Biochemist: This site on an ASCH domain-containing protein from Treponema asks a binder to satisfy an exposed strand edge and cover nonpolar side chains, all among lysines and asparagines. How does a 74-residue minibinder approach that?

The target sequence is: MKEKPIIFNTEMVKAIMDGRKTQTRRIAKTDKPPYIAGDILYVRETWAQVPNGDYLYKAHSMYKGMKDADFLFSWKPSIHMPKEAARILLEVINIRKERLQNITEADAIAEGAEPYNPFDLKQMPLSLVTCLPNGNKIVKKTYRVGFYKVWQEINEKGKNYDWNSNPAVWVIEFRVKEIKEN

The starting binder is: MSKQVEFERRGVNVMIIQVNDRILKILAQLEDENGDEVVVEELIPKSELTEETLDSALEEMESDARNEDKYENQ

Folding the sequences together gives this model.
């Protein structure tokens, strides 16, 4: 059985460990899915190694609120994390291809999103609003809006990857198989 | 380039954003008939904005927030 890597940022790793995140969406550049059901994934996350060889993980609750400048060592990017440092194993349950904007409220909850107040967005994309007969627009504080906010923070500058482009994505459903203690 | 101002008017959080040289966007943070948070957006010509027209717009937007379900499903 070959374990495959998957990268998550610190906030997504926290959501996985809290049991809130069971789905992730990745841009579908081709018709070939990156994983199949039954695949075992090892999570690469922001990490560090102390002189005695032990690994530290930025998602750990003891670093909550800590500024990077106050951290005694240096946080290393997830892309440089060796496989032996990975502590989270996921099992792929299902994979499907969807248009990004087809995400439902239930899916947004499973992405680990949090409800977000659309007042703070300043712009309300048409796919998230209800258009009224008088021309006014209404949007509610929902998990879909929260997912939209996070997606735009990550993908806004990518050509054809922003929310309004409505790109095709692989929806990877997973469960935590193991979290190794160190 | 985009100009905006945020303030409270008669208990409502309001943001006004300049869309272009002629058009303003008014955002109001309101509640629907169930007490759930909603945001309503109204466009107004920049030349038409006064304290009186702002208050009229807010009254309309408050009605919109409470009557959304009357016209369409969620």
């Amino acid at each position: 059985m070959k374990e495959k890597p998957i990268i998550f940022n610190t906030e997504m790793v926290k959501a996985i460990m809290d049991g809130r995140k069971t789905q992730t969406r990745r841009i579908a550049k081709t018709d070939k899915p990156p994983y199949i059901a039954g695949d075992i994934l090892y999570v690469r996350e922001t990490w560090a190694q102390v002189p005695n060889g032990d690994y530290l993980y930025k998602a750990h609750s003891m670093y909550k609120g800590m500024k990077d400048a106050d951290f005694l060592f240096s946080w290393k990017p997830s892309i440089h994390m060796p496989k032996e440092a990975a502590r989270i194993l996921l099992e792929v349950i299902n994979i499907r291809k969807e248009r990004l904007q087809n995400i439902t409220e239930a899916d947004a909850i499973a992405e680990g999103a949090e409800p977000y107040n659309p007042f703070d967005l300043k712009q309300m994309p048409l796919s998230l609003v209800t258009c009224l007969p008088n021309g006014n627009k209404i949007v509610k504080k929902t998990y879909r809006v929260g997912f939209y906010k996070v997606w735009q923070e990550i993908n806004e500058k990518g050509k054809n990857y922003d929310w309004n482009s409505n790109p095709a994505v692989w929806v990877i459903e997973f469960r935590v198989k193991e979290i190794k203690e160190n | 380039m985009s100009k905006q101002v945020e303030f409270e008017r008669r208990g409502v959080n309001v943001m006004i954003i300049q869309v272009n040289d002629r058009i303003l966007k008014i955002l109001a943070q309101l509640e629907d008939e169930n007490g759930d948070e909603v945001v309503v957006e109204e466009l107004i010509p920049k030349s038409e904005l006064t304290e009186e027209t702002l208050d009229s717009a807010l009254e309309e937007m408050e009605s919109d927030a409470r009557n959304e379900d009357k016209y369409e499903n969620q």

Structural biologist: Its fourth strand pairs with the target's edge, binder V39 and E41 making backbone hydrogen bonds to target V139 and K137. Its sheet covers target F119, and its helix reaches target L132 through I138. Here, every residue numbered above 100 is the target's. All the structures and effects on binding come from computation, and none from experiment.

Biochemist: Call the best design so far the template. Would M15→K tighten or loosen its grip on the target?

Structural biologist: Tighten it, the prediction says. On the binder's second strand, methionine lies against target F119 and K122. Lysine still touches F119 and adds a hydrogen bond to its backbone, which plausibly outweighs the K122 contacts lost here and at binder Q4 and I17. K15 enters the template.

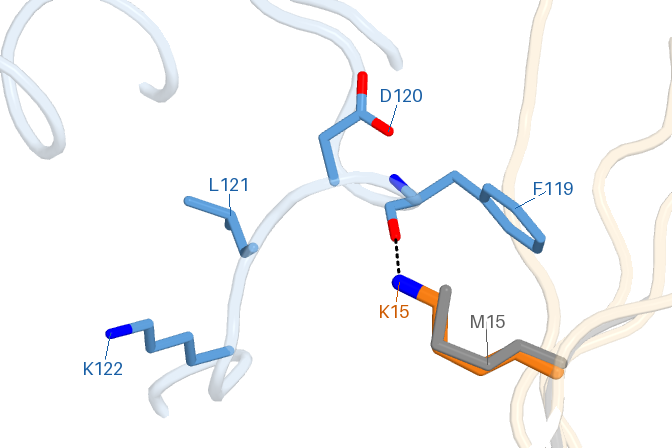
M15→K near target F119, D120, L121 and K122, with the old side chain gray, the new one orange and target residues blue. In every panel, a dashed line is a polar contact in that particular model; only those that persist from model to model count as bonds in the text.

Biochemist: Does V39→W bring about stronger binding than the template's?

Structural biologist: No, predicted binding weakens sharply. Valine, on the pairing strand, fits against target P118, F119 and M124. Tryptophan keeps the backbone bond but loses M124, while binder E6 and N13 leave F119 and E37 loses its backbone bond to K141. The large ring probably pushes the surrounding interface apart.

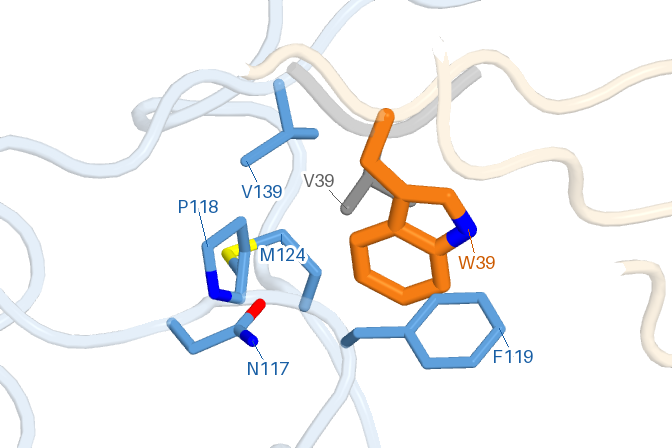
V39→W beside target P118, F119, M124 and V139.

Biochemist: What is your best estimate for V38→Q/E41→D: does it strengthen, weaken or preserve binding?

Structural biologist: Weakens it greatly, by this estimate. Both sit on the pairing strand. Glutamine touches target I138 and K140 as valine does, but is more polar. The shorter aspartate keeps the backbone bond to K137 while losing glutamate's salt bridge and packing there, and binder V39 slips off M124. Either replacement could be responsible.

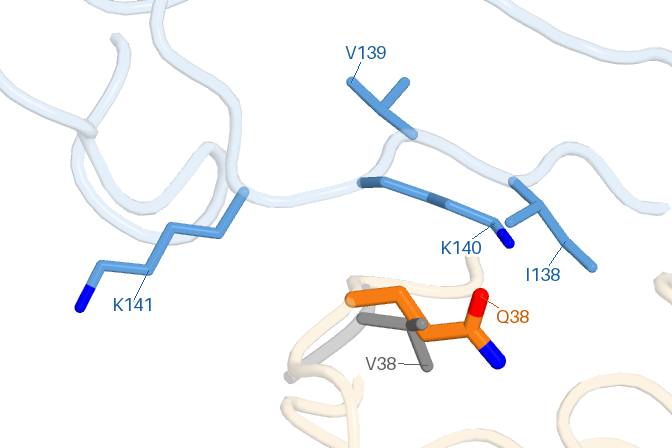
V38→Q with target I138, V139, K140 and K141.

Biochemist: Does E37→K/V40→E weaken binding?

Structural biologist: Yes, severely in the model. In the template, E37 forms a salt bridge with target K141, and V40 rests on I138. The variant cannot be placed reliably, so its contacts are unknown. Repulsion between lysines and a charge beside isoleucine are both plausible costs.

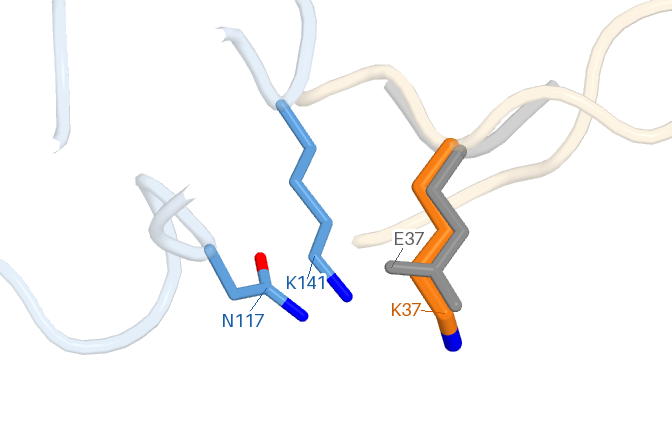
E37→K laid onto the earlier design's pose, near target N117 and K141.

Biochemist: Would you expect E6→I to help the binder engage the target?

Structural biologist: No, modelled engagement seems unaffected. Glutamate and isoleucine both reach target F119 from the first strand, so a more hydrophobic side chain apparently adds little here. The template keeps E6.

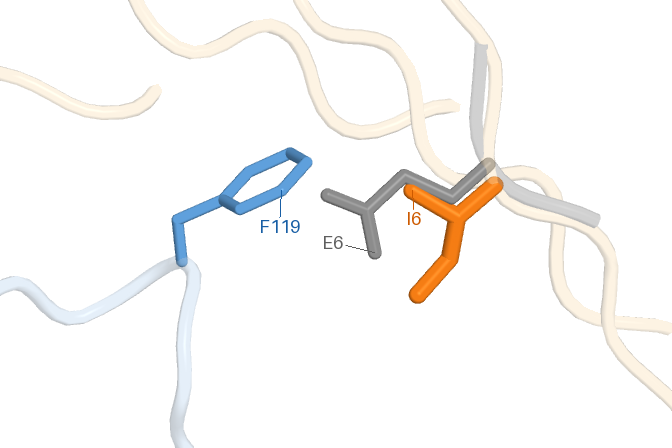
E6→I next to target F119.

Biochemist: Would A28→K/E41→K tighten or loosen the grip?

Structural biologist: Loosen it considerably, by prediction. A28, on the third strand, only grazes target F119, whereas E41 pairs its charge with K137. Reversing that charge could turn attraction into repulsion, but no dependable arrangement emerges for this variant, and the lysine at 28 may contribute too.

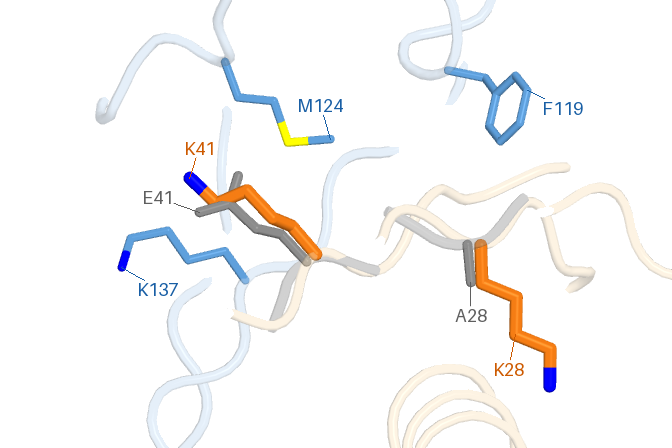
A28→K/E41→K with target F119, M124 and K137.

Biochemist: Does E37→Q give stronger binding than the template?

Structural biologist: No, computed binding roughly matches it. Glutamine keeps the backbone bond and packing with target K141, and substitutes a hydrogen bond for the salt bridge. That suggests the negative charge is dispensable here. The template stays unchanged.

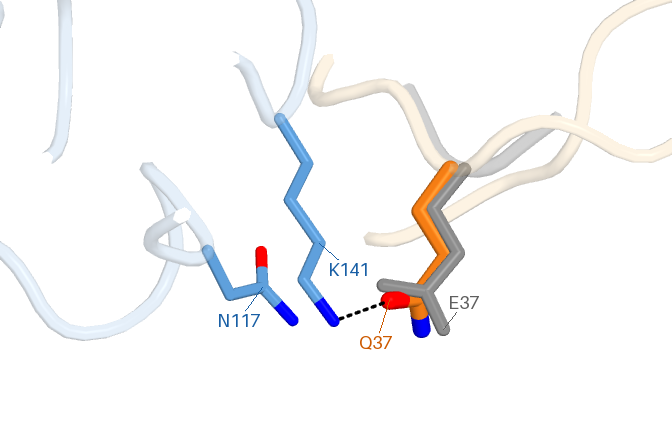
E37→Q beside target N117 and K141.

Biochemist: Could you estimate whether E42→F/E60→D strengthens, weakens or preserves binding?

Structural biologist: Weakens it, by this estimate. On the pairing strand, phenylalanine leans on target N136 but cannot make glutamate's hydrogen bond. On the helix, the shorter aspartate loses the bond to N134. Leaving these asparagines with fewer partners may explain the decline, though the variant doesn't separate the two effects.

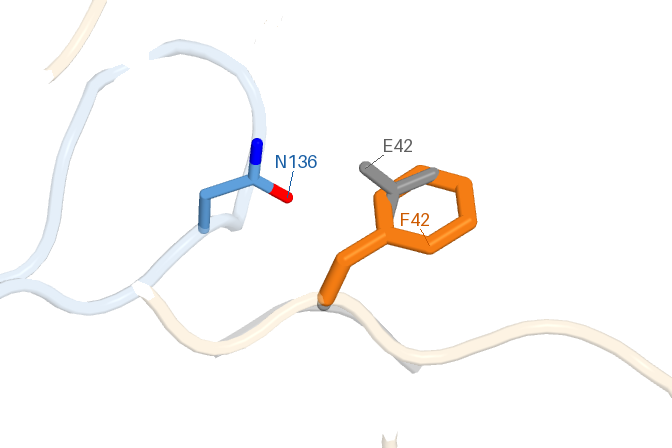
E42→F next to target N136.

Biochemist: Does G11→D/E68→F weaken binding?

Structural biologist: No, it is predicted to strengthen it. In the current template, helix residue E68 has no lasting target contact, whereas phenylalanine settles against T130, I138 and K140. Binder D36 also gains a salt bridge to K140, although V39 loses M124. Loop position 11 makes no steady contact either way. An aromatic ring covering nonpolar surface is the likelier explanation, but it isn't isolated. Both replacements join the template.

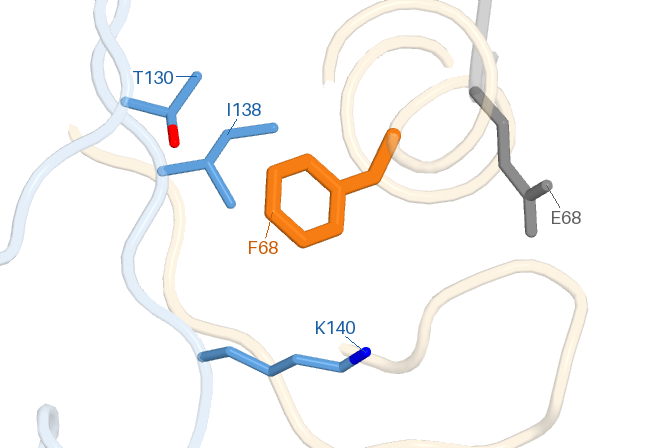
E68→F among target T130, I138 and K140.

Biochemist: Would you expect V39→E to help engagement?

Structural biologist: No, I expect it to hinder engagement badly. Glutamate retains valine's backbone bond and contacts with target P118 and F119, and even reaches M124, while binder E37 loses a hydrogen bond to N117. The likely cost is stripping water from a carboxylate in a nonpolar spot.

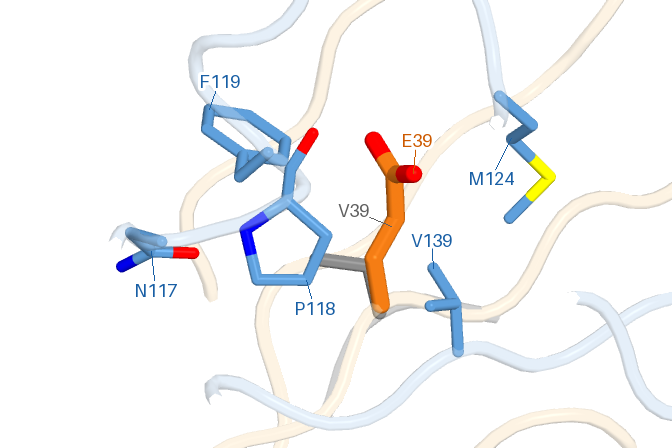
V39→E near target N117, P118, F119, M124 and V139.

Biochemist: Would Q29→I make the grip tighter or looser?

Structural biologist: Much looser, as modelled. Glutamine, on the third strand, touches target N117 and F119, while isoleucine keeps only F119. Binder N13 also leaves F119, and E37 loses its backbone bond and packing with K141. The branched side chain may disturb how the sheet sits.

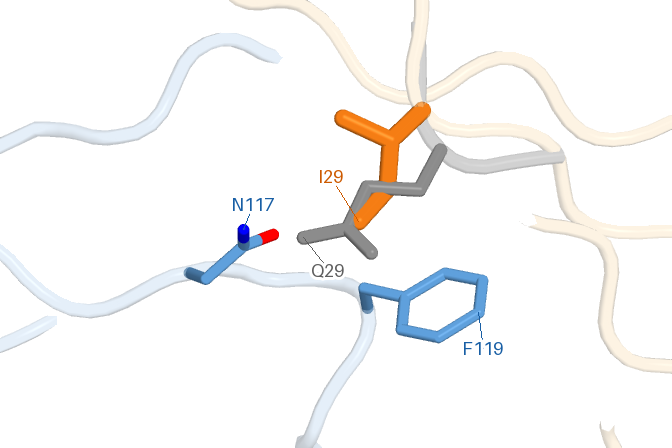
Q29→I with target N117 and F119.

Biochemist: Does E42→T bring about stronger binding?

Structural biologist: No, predicted binding stays near the template's. Threonine gives up glutamate's packing against target N136 but still hydrogen-bonds to it, and binder E60 gains a bond there too. The polar contacts seem to rearrange at little cost. E42 stays.

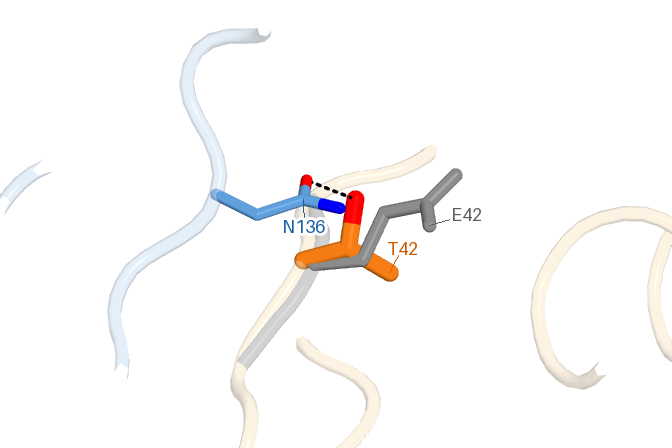
E42→T beside target N136.

Biochemist: And your estimate for A28→Y/V39→F: stronger, weaker or preserved?

Structural biologist: Far weaker, by this estimate. Tyrosine, like alanine, only brushes target F119. Phenylalanine keeps valine's contacts and adds N117, K140 and K141, while binder E41 gains a salt bridge to K137 and F68 reaches V139. Yet binder E37 loses its hydrogen bond to N117 and its backbone bond and packing with K141. As with tryptophan, bulk at 39 may displace that end of the strand, though tyrosine could share the blame.

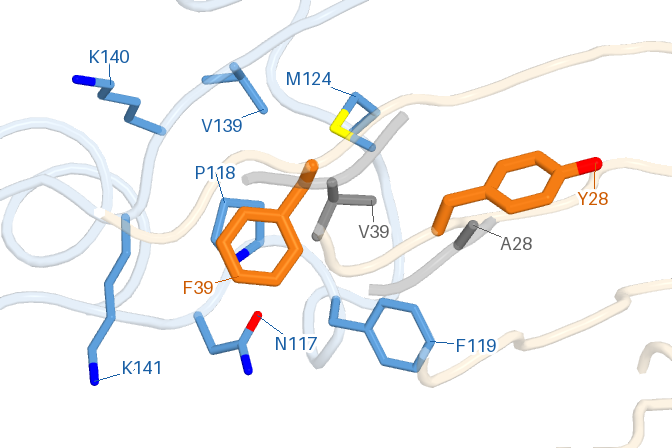
A28→Y/V39→F with target N117, P118, F119, V139, K140 and K141.

Biochemist: Does K15→P weaken binding?

Structural biologist: Yes, the computed loss is large. Proline still touches target F119 but lacks lysine's hydrogen bond to its backbone, and binder E6 loses F119 as well. Proline also has no backbone amide hydrogen, so it may distort the binder's own sheet.

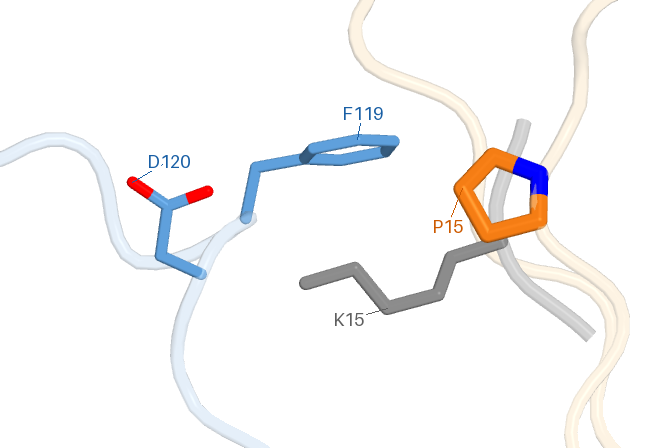
K15→P near target F119 and D120.

Biochemist: Would you expect E37→L to help?

Structural biologist: Yes, the model says it should. Leucine gives up the salt bridge to target K141 and the hydrogen bond to N117, but lies against both residues and keeps the backbone bond to K141. Binder Q29 now hydrogen-bonds to N117. Since glutamine at 37 changes little, the gain probably reflects nonpolar packing and that new bond more than removal of charge. L37 joins the template.

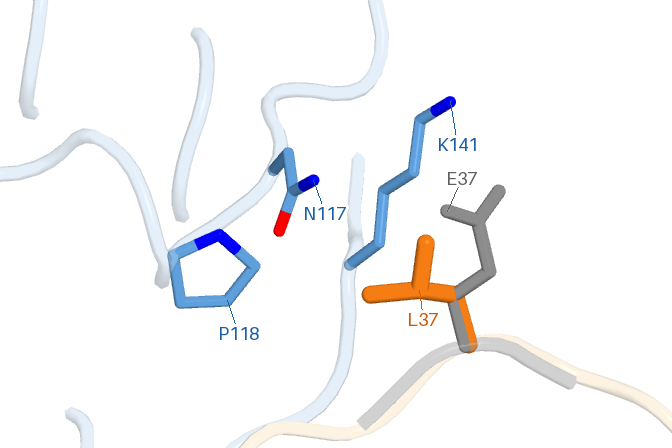
E37→L with target N117, P118 and K141.

Biochemist: Would E42→L tighten or loosen the grip?

Structural biologist: Likely neither, by prediction. Leucine keeps contact with target N136 without glutamate's hydrogen bond, and binder E60 picks up a bond to N136, perhaps compensating. That backup is absent in the earlier variant pairing F42 with D60. The template keeps E42.

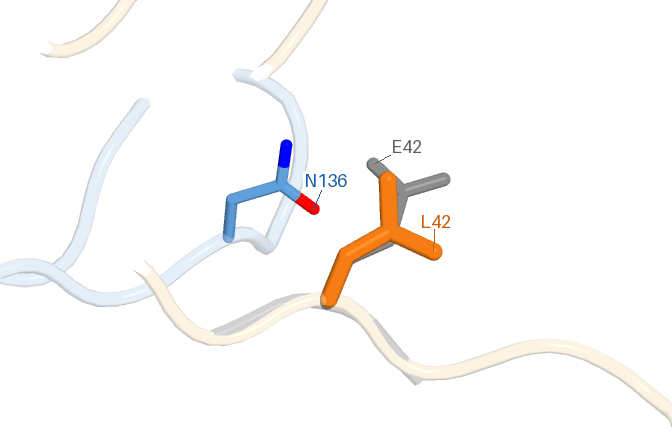
E42→L next to target N136.

Biochemist: Does D64→S produce stronger binding than the template's?

Structural biologist: No, modelled binding is about equal. On the helix, serine preserves aspartate's hydrogen bonds to target N134 and N136, and rests against N136 instead of L132. Binder V40 gains packing with N136 as E42 loses it. Hydrogen bonding seems to matter more than charge here, and D64 stays.

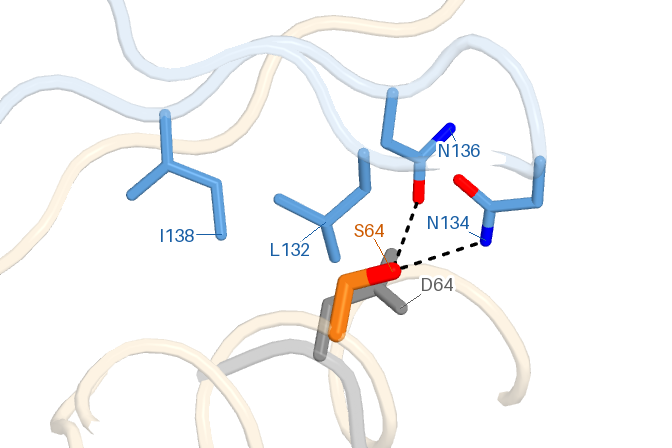
D64→S among target L132, N134, N136 and I138.

Biochemist: By your best estimate, does V39→A strengthen, weaken or preserve binding?

Structural biologist: Preserves it, by this estimate. Alanine keeps target P118 and the backbone bond to V139 but loses F119, and binder L37 leaves N117. This position apparently tolerates a smaller side chain far better than bulk or charge. V39 stays.

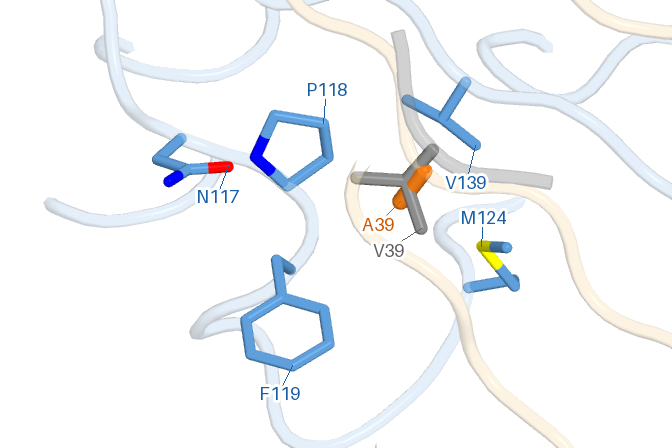
V39→A near target N117, P118, F119, M124 and V139.

Biochemist: Which design comes out best overall?

Structural biologist: The one carrying G11→D/M15→K/E37→L/E68→F. It is predicted to bind far better than the starting binder, and its interface is modelled with confidence.

Its sequence is: MSKQVEFERRDVNVKIIQVNDRILKILAQLEDENGDLVVVEELIPKSELTEETLDSALEEMESDARNFDKYENQ

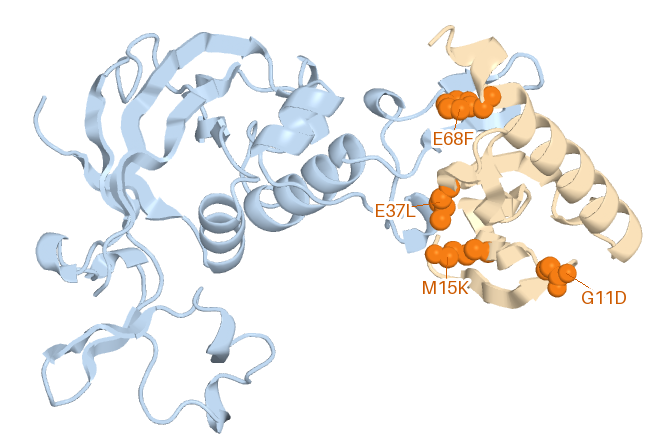
The whole final complex, with the target pale blue, the binder pale orange and side chains that differ from the start as orange spheres.

Biochemist: So what does this target want from a binder?

Structural biologist: The predictions favor a strand whose backbone at 37, 39 and 41 pairs with target K141, V139 and K137. Along it, they favor leucine at 37 and a small nonpolar residue at 39. Around target F119 and N117, they favor lysine at 15 and glutamine at 29, each combining packing with a hydrogen bond. Valines at 38 and 40 and phenylalanine at 68 around target I138 also look suitable, as does glutamate at 41, though that evidence comes from paired replacements.

Positions 6, 42 and 64 look more forgiving, with target N134 and N136 keeping hydrogen-bond partners in the tolerated variants. The predictions argue against bulk or negative charge at 39, proline at 15 and isoleucine at 29, and, less certainly, against lysines at 37 or 41 facing the target's own. Extra contacts appear to be a poor trade when they cost the strand its backbone pairing.